Student: The target is a bacterial PIN domain-containing protein: MGRRYLLDTHVLIWALTEPERLSPRVRALLEDPDTPLLVSSASAWEMATKHRLGKLSGAEAVLEGLEGHLSRLGAEELPIRLAHALLAGRLPGEQRDPFDRILAAQSLVEGLVLLTTDRAFPSFGVETLW

The starting nanobody, numbered sequentially like the target, is: EVQLLESGGGLVQPGGSLRLSCAASGFTRNLGIMSWVRQAPGKGPEWVSGIKGVILIIYYADSVKGRFTISRDNSKNTLYLQMNSLRAEDTAVYYCARVTRIDDGFLIDYRGQGTLVTVSS

Co-folded model of the target and the binder:
């Protein structure tokens, strides 16, 4: 009964482009081929949005062929479902980033451990790892 | 346990070619830069070329651009270095290595035993 792990968007970017920025614990976890890894469609939306707005320079290599990159990473896509979206809108607190709210909601609904450095997530009751 | 085994080294004349191979064993999902690193007698290690493991971006040191070509098998268990137009200064032990980074000082995570390339008349 292994745990399933959801990557926040920055962890995904680092895993794809700058794995030296991952903590040793998270890097070992990602490099274990038996680890169930999930990537939210919200992270694809976030990256594409920030690239379009000029806030994510050099992202073309990540976005082009992203499905293939996820396959080589061994990650499965986690689609945004109605329950995820409803909870994301209902979460209490001051966090206004819709991408982070979706990740938090998905983690709670699906019982996932979120790989992240962002301290805002534990305040939603999300289990995190770094 | 990951093991890296290099092969293909030997003696070659200046201007000649060699193809190095690196067989990887052990189960790991490699996020780092799978690289060739060389060490000439009496010198420190020099990073030569690498492939970033997930997005497959290829990098070369300036000293080998246009002469060396790095590639990997579709199964992703074998790394190659095609070396053309070899020069005496290419003489070194060549290691297959996983490297954490390649800017301003590289750090080798692990490497194989190496294969000797000698370029001499």
């Amino acid at each position: 009964m292994g745990r399933r792990y959801l990557l926040d968007t920055h962890v995904l970017i680092w895993a794809l482009t700058e794995p030296e920025r991952l903590s040793p614990r998270v890097r070992a976890l990602l490099e274990d081929p038996d680890t169930p890894l999930l990537v939210s469609s919200a992270s694809a939306w976030e990256m594409a949005t920030k690239h379009r707005l000029g806030k994510l320079s050099g992202a073309e290599a990540v976005l082009e062929g992203l499905e293939g990159h996820l396959s080589r990473l061994g990650a499965e896509e986690l689609p945004i479902r109605l329950a995820h979206a409803l909870l994301a809108g209902r979460l209490p607190g001051e966090q206004r980033d819709p991408f982070d709210r979706i990740l938090a909601a998905q983690s709670l609904v699906e019982g996932l451990v979120l790989l992240t450095t962002d301290r805002a997530f534990p305040s939603f009751g999300v289990e995190t790892l770094w | 346990e990951v093991q890296l085994l290099e092969s293909g080294g030997g003696l070659v004349q200046p201007g000649g070619s060699l193809r190095l191979s690196c067989a990887a064993s052990g189960f790991t999902r490699n996020l780092g830069i799978m690289s060739w690193v060389r060490q000439a007698p009496g010198k420190g290690p020099e990073w030569v070329s690498g492939i970033k493991g997930v997005i497959l971006i290829i990098y070369y040191a300036d000293s080998v651009k246009g002469r060396f070509t790095i590639s990997r098998d579709n199964s992703k268990n074998t790394l190659y270095l095609q070396m053309n137009s070899l020069r005496a200064e290419d003489t070194a032990v060549y290691y297959c290595a996983r490297v954490t980074r390649i800017d301003d000082g590289f750090l080798i995570d692990y490497r194989g035993q190496g294969t000797l390339v000698t370029v001499s008349s």

Tutor: Every structure and outcome here is a computer prediction, not a measurement.

Student: In the binder, CDR1's Thr28 grazes target Glu31 and Pro33, and CDR2's Ile55 rests against target Leu16, Thr17 and His69. Would Thr28→Val with Ile55→Asn make the binder better?

Tutor: Probably not; it looks far worse, and no reliable binding pose emerges. Polar asparagine may suit the surface around target Leu16 poorly, though the two changes cannot be separated.

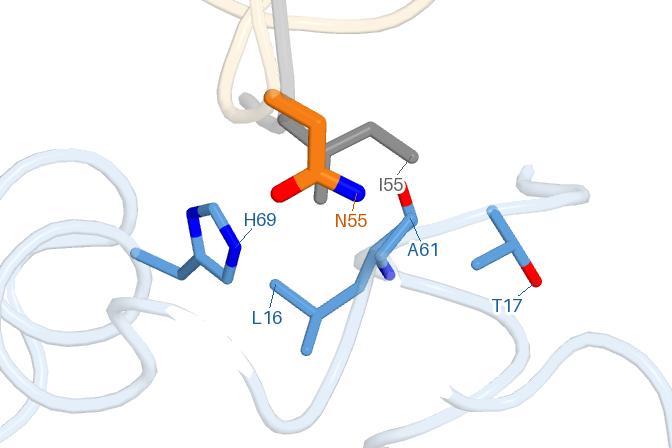
Ile55→Asn overlaid on the earlier pose, with the old side chain gray, the new one orange, and target Leu16, Thr17, Ala61 and His69 blue. These views use one predicted model apiece and draw its polar contacts as dashes; the description keeps to bonds found in a majority of the models.

Student: Binder Val54, in CDR2, touches target Leu16 and His69, and its backbone hydrogen-bonds to target Arg72. Does Val54→Ala improve binding?

Tutor: No, predicted binding is much worse, and the binder's placement becomes uncertain. Alanine keeps the backbone but lacks two methyl groups, so it probably leaves this spot underfilled.

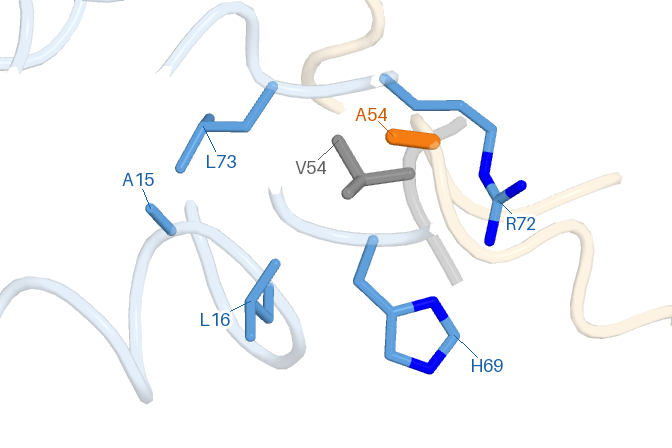
Val54→Ala overlaid on the earlier pose, near target Leu16, His69, Arg72 and Leu73.

Student: CDR2's Leu56 lies against target Arg72. What happens to binding in the Leu56→Val mutant?

Tutor: It likely goes down, with no dependable pose to inspect. Valine may be too short to reach along the arginine's hydrocarbon stem.

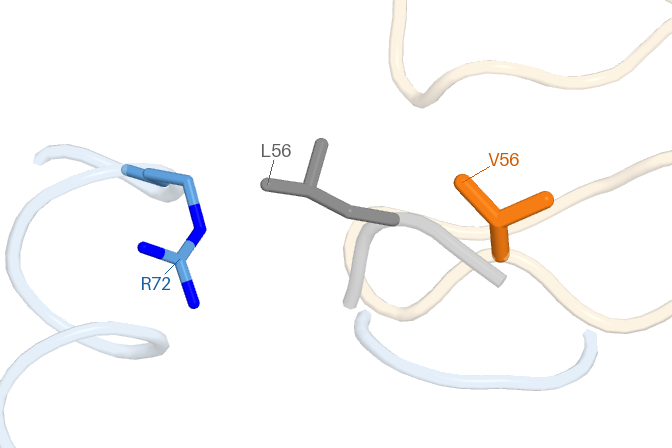
Leu56→Val beside target Arg72.

Student: In CDR1, Phe27 has no consistent target contact, while Leu31 nestles against target Pro19, Leu30 and Glu31. Does Phe27→Val with Leu31→His favour or disfavour binding?

Tutor: The pair strongly disfavours predicted binding and leaves the complex poorly defined. Histidine may be too polar for that patch, and losing phenylalanine could unsettle the loop; either might be responsible.

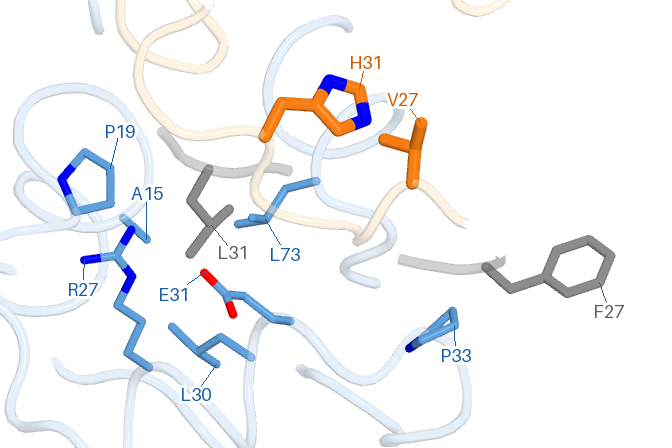
Leu31→His and Phe27→Val, with target Pro19, Arg27, Leu30, Glu31 and Pro33.

Student: Binder Thr28 only brushes target Glu31 and Pro33. Assess whether Thr28→Phe damages binding.

Tutor: It doesn't; predicted binding is about the same. The ring merely skims target Glu31, so its bulk seems to find little to cover. The starting design remains the running best.

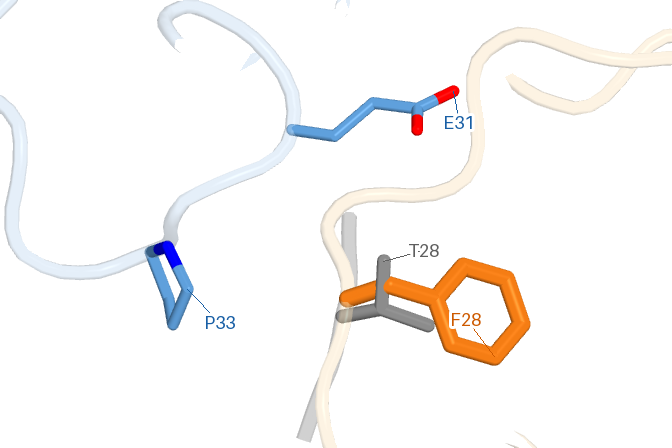
Thr28→Phe near target Glu31 and Pro33.

Student: Would Leu31→Thr, at the binder's contact with target Pro19, Leu30 and Glu31, make the binder better?

Tutor: Probably not; it looks much worse, without a trustworthy pose. Threonine is shorter and more polar, so it presumably cannot cover that largely nonpolar patch as leucine does.

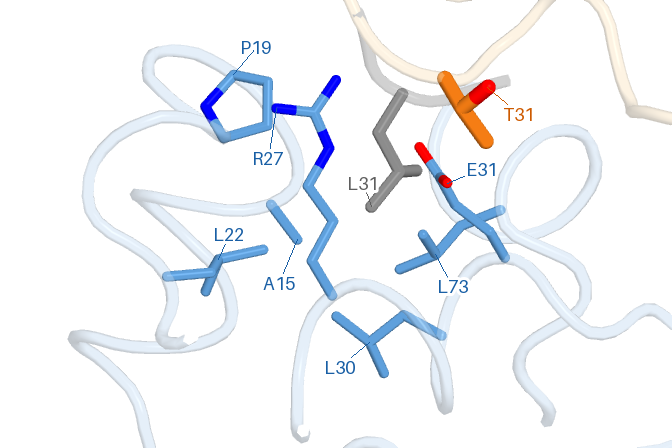
Leu31→Thr overlaid on the earlier pose, among target Pro19, Leu22, Leu30 and Glu31.

Student: CDR1's Gly32 lightly touches target Pro19, Arg27 and Glu31, and binder Val54 sits against target Leu16 and His69. Does Gly32→Leu with Val54→Thr improve binding?

Tutor: No, modelled binding falls sharply, and no clear arrangement emerges. Leucine may crowd the space glycine leaves, while threonine puts a hydroxyl where a methyl was. Neither can be blamed alone.

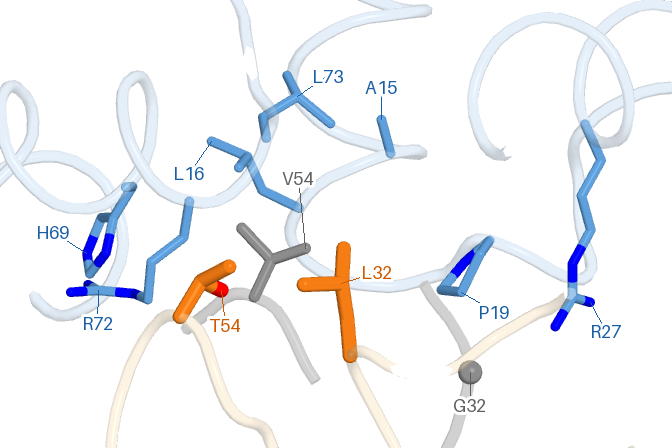
Val54→Thr and Gly32→Leu overlaid on the earlier pose, with target Leu16, Pro19, Arg27 and His69.

Student: CDR2's Gly53 makes no lasting contact with the target. What happens to binding in the Gly53→Ser mutant?

Tutor: It likely goes up, and this mutant becomes the running best. Serine only grazes target Arg72, so contacts hardly explain the gain. Being less flexible than glycine, it may steady the loop.

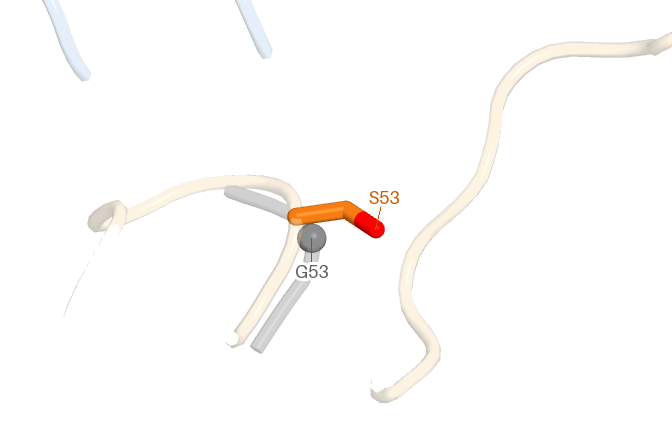
Gly53→Ser, with no target residue near enough to draw.

Student: CDR1's Arg29 hydrogen-bonds to the target backbone at Glu31, Asp32 and Leu73 and leans on Pro33 and Leu37. CDR3's Arg98 forms a salt bridge with target Glu31, close to target Arg27. Comment on whether Arg29→Ser with Arg98→Glu favours or disfavours binding.

Tutor: It is predicted to disfavour binding heavily, with the pose left in doubt. Serine lacks arginine's reach, and glutamate could repel target Glu31, so both may contribute.

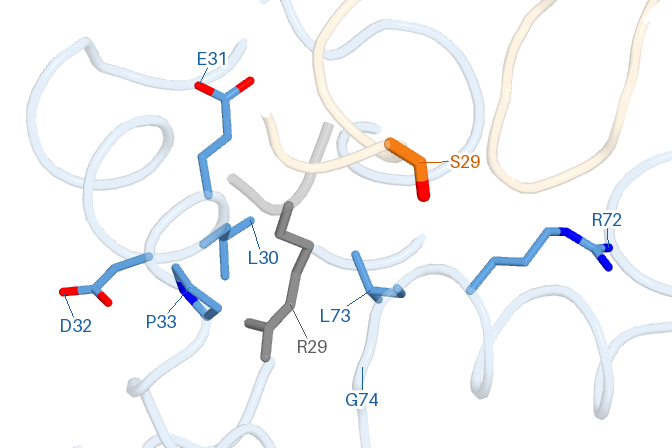
Arg29→Ser overlaid on the earlier pose, near target Glu31, Asp32, Pro33, Leu73 and Gly74.

Student: Assess whether Leu56→Asp, replacing the binder leucine that lies along target Arg72, damages binding.

Tutor: It does; predicted binding suffers. Despite its opposite charge, aspartate finds no stable target contact. Elsewhere, binder Lys52 settles against target Thr17, and the binder's own Arg72 nears the like-charged target Arg72. Nonpolar reach seems more useful here than a short acid.

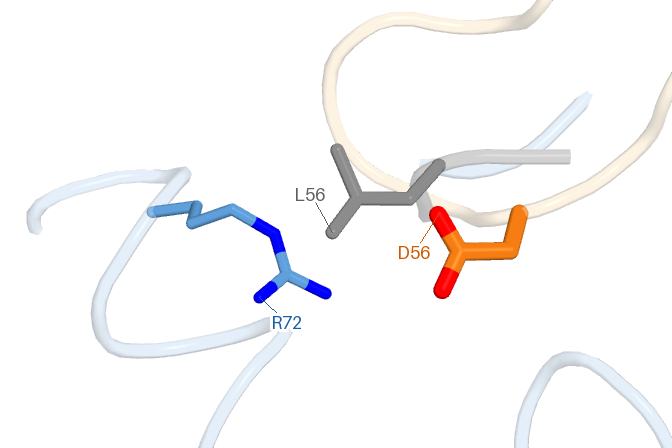
Leu56→Asp beside target Arg72.

Student: Would Leu31→Asn make the binder better, where the leucine meets target Pro19, Leu30 and Glu31?

Tutor: Probably not; it looks far worse, and the binder cannot be placed with confidence. Asparagine roughly shares leucine's shape but is polar, which suggests that this position needs hydrophobic character.

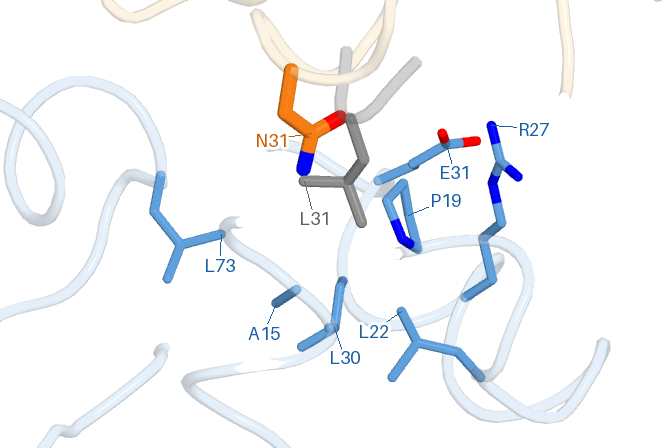
Leu31→Asn overlaid on the earlier pose, among target Pro19, Leu22, Leu30 and Glu31.

Student: CDR2's Lys52 hydrogen-bonds to the backbone of target Thr17, and CDR3's Thr100 just reaches target Glu20 and Arg27. Does Lys52→Arg with Thr100→Trp improve binding?

Tutor: Yes, it is predicted to, and both join Ser53 in the running best. Arg52 keeps the hydrogen bond, presses on target Thr17 and Pro19, and forms a salt bridge with target Glu20. Trp100 covers target Pro19, Arg27 and Glu31. Binder Ile55 also trades target Thr17 for Ala61 and Val62, and binder Thr28 hydrogen-bonds to target Glu31's backbone. The charge pair and the broad ring may both help, but their shares are unknown.

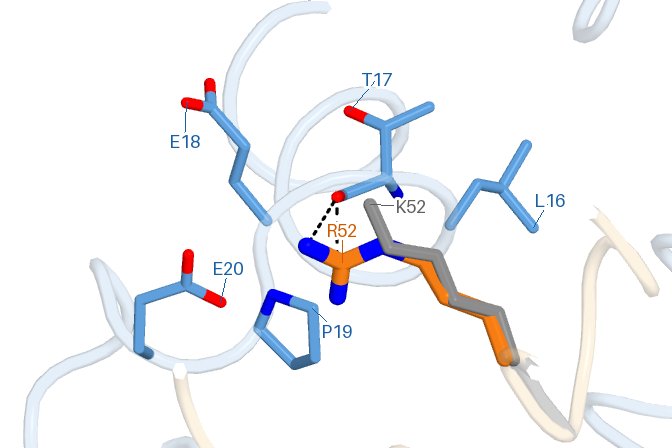
Lys52→Arg near target Thr17, Pro19 and Glu20.

Student: Binder Leu56 still rests on target Arg72. What happens to binding with Leu56→Ile?

Tutor: It likely goes down. Isoleucine scarcely meets the arginine, despite matching leucine in size and greasiness. Taken with valine and aspartate, this suggests a need for nonpolar bulk that branches farther from the backbone.

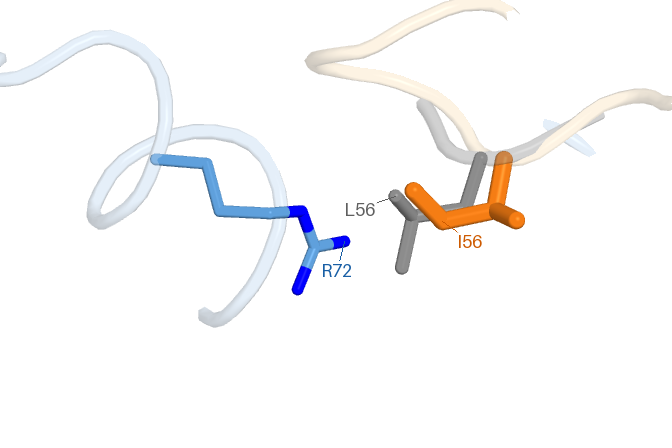
Leu56→Ile beside target Arg72.

Student: Binder Ile55 now fits against target Leu16, Ala61, Val62 and His69. Does Ile55→Tyr favour or disfavour binding?

Tutor: It greatly disfavours modelled binding. Tyrosine keeps all those neighbours and adds target Thr17, so the contacts do not explain the drop. Perhaps a large ring with a polar tip fits less comfortably than a compact aliphatic group.

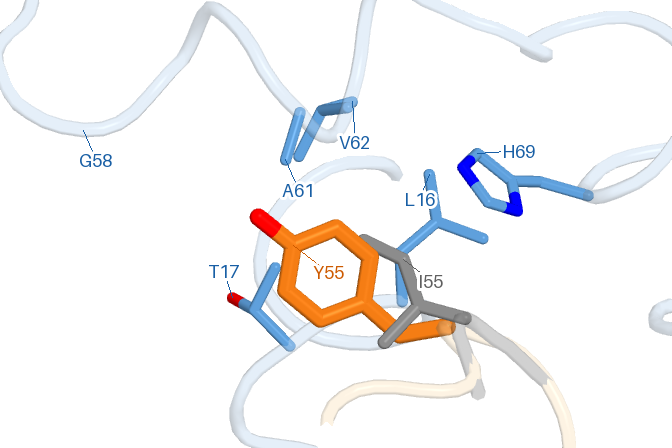
Ile55→Tyr among target Leu16, Thr17, Ala61, Val62 and His69.

Student: Binder Arg29 now hydrogen-bonds to the target backbone at Leu30, Asp32, Thr35, Leu73 and Gly74, and binder Arg98 pairs with target Glu31. Assess whether Arg29→Tyr with Arg98→Phe damages binding.

Tutor: It does; computed binding suffers. Tyr29 touches target Glu31 and Pro33 without those hydrogen bonds, and Phe98 has no regular partner. Contacts gained elsewhere, including a salt bridge from binder Asp109 to target Arg27, do not compensate. The rings probably cannot replace arginine's polar interactions, though which change costs more is unclear.

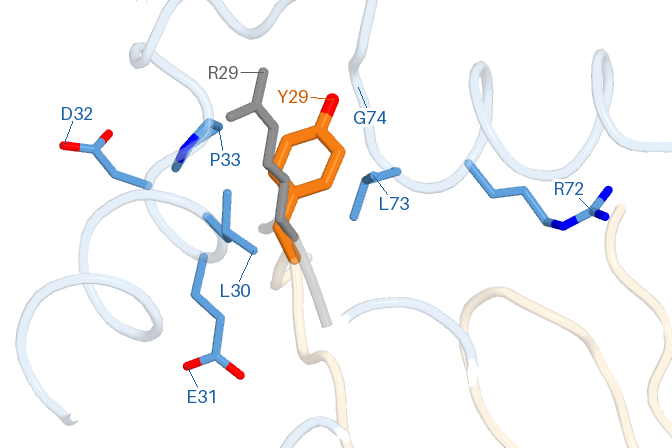
Arg29→Tyr near target Leu30, Glu31, Asp32, Pro33, Leu73 and Gly74.

Student: CDR2's Ile57 makes only glancing contact with target Ala61. Would Ile57→Glu make the binder better?

Tutor: Probably, yes, by a large margin, making this the running best. Glu57 lies against target Ala61 but forms no salt bridge with the target. Binder Trp100 and the backbone of binder Arg101 engage target Glu20, while Trp100 leaves target Glu31 and binder Arg52 leaves target Thr17. The local contact explains little; the benefit may come from a subtle reseating of the loops.

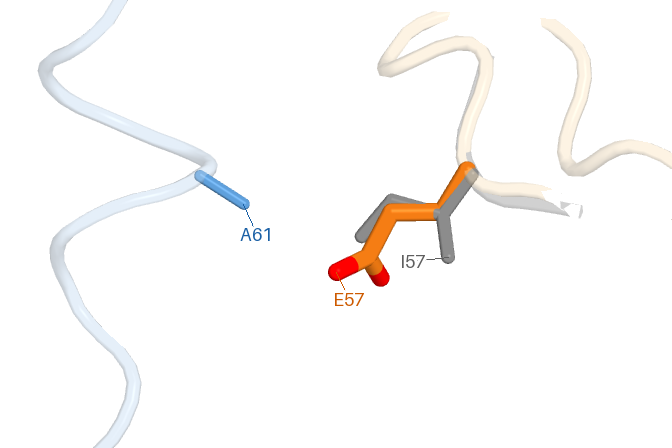
Ile57→Glu beside target Ala61.

Student: Binder Arg52 rests on target Pro19 and pairs with target Glu20. Does Arg52→Tyr improve binding?

Tutor: No, it is expected to make binding worse. Tyrosine only brushes target Leu16, Thr17 and Pro19, and the salt bridge disappears. Binder Leu31 also loses target Pro19, and binder Trp100 loses target Glu20. A long, positive side chain probably helps hold this region together.

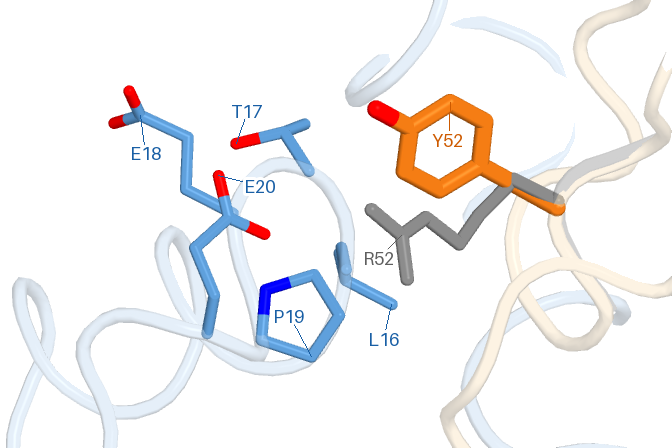
Arg52→Tyr near target Leu16, Thr17, Pro19 and Glu20.

Student: Which design comes out best overall?

Tutor: The one carrying Lys52→Arg, Gly53→Ser, Ile57→Glu and Thr100→Trp. It is predicted to bind far better than the start, with a confidently modelled interface: EVQLLESGGGLVQPGGSLRLSCAASGFTRNLGIMSWVRQAPGKGPEWVSGIRSVILEIYYADSVKGRFTISRDNSKNTLYLQMNSLRAEDTAVYYCARVWRIDDGFLIDYRGQGTLVTVSS

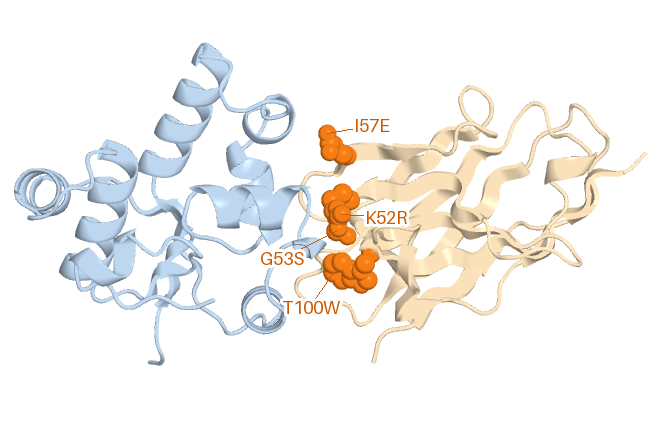
The final complex, with the target pale blue, the binder pale orange, and side chains that differ from the start as orange spheres.

Student: What does this target want from a binder?

Tutor: The predictions favour closely fitting aliphatic side chains: Leu31 against target Pro19 and Leu30, Val54 and Ile55 around target Leu16 and His69, and Leu56 along target Arg72.

Around these, they favour arginines: Arg52 for target Glu20, Arg29 for the target backbone and Arg98 for target Glu31, though the last two are only changed together. Ser53 and Glu57 each help, perhaps indirectly. Trp100 covers target Pro19, Glu20 and Arg27, but its benefit is not separated from that of Arg52.

They argue against polar residues at binder position 31, trimming Val54, tyrosine at 52 or 55, and replacing both Arg29 and Arg98. Even conservative changes need care, since neither valine nor isoleucine is predicted to stand in for Leu56.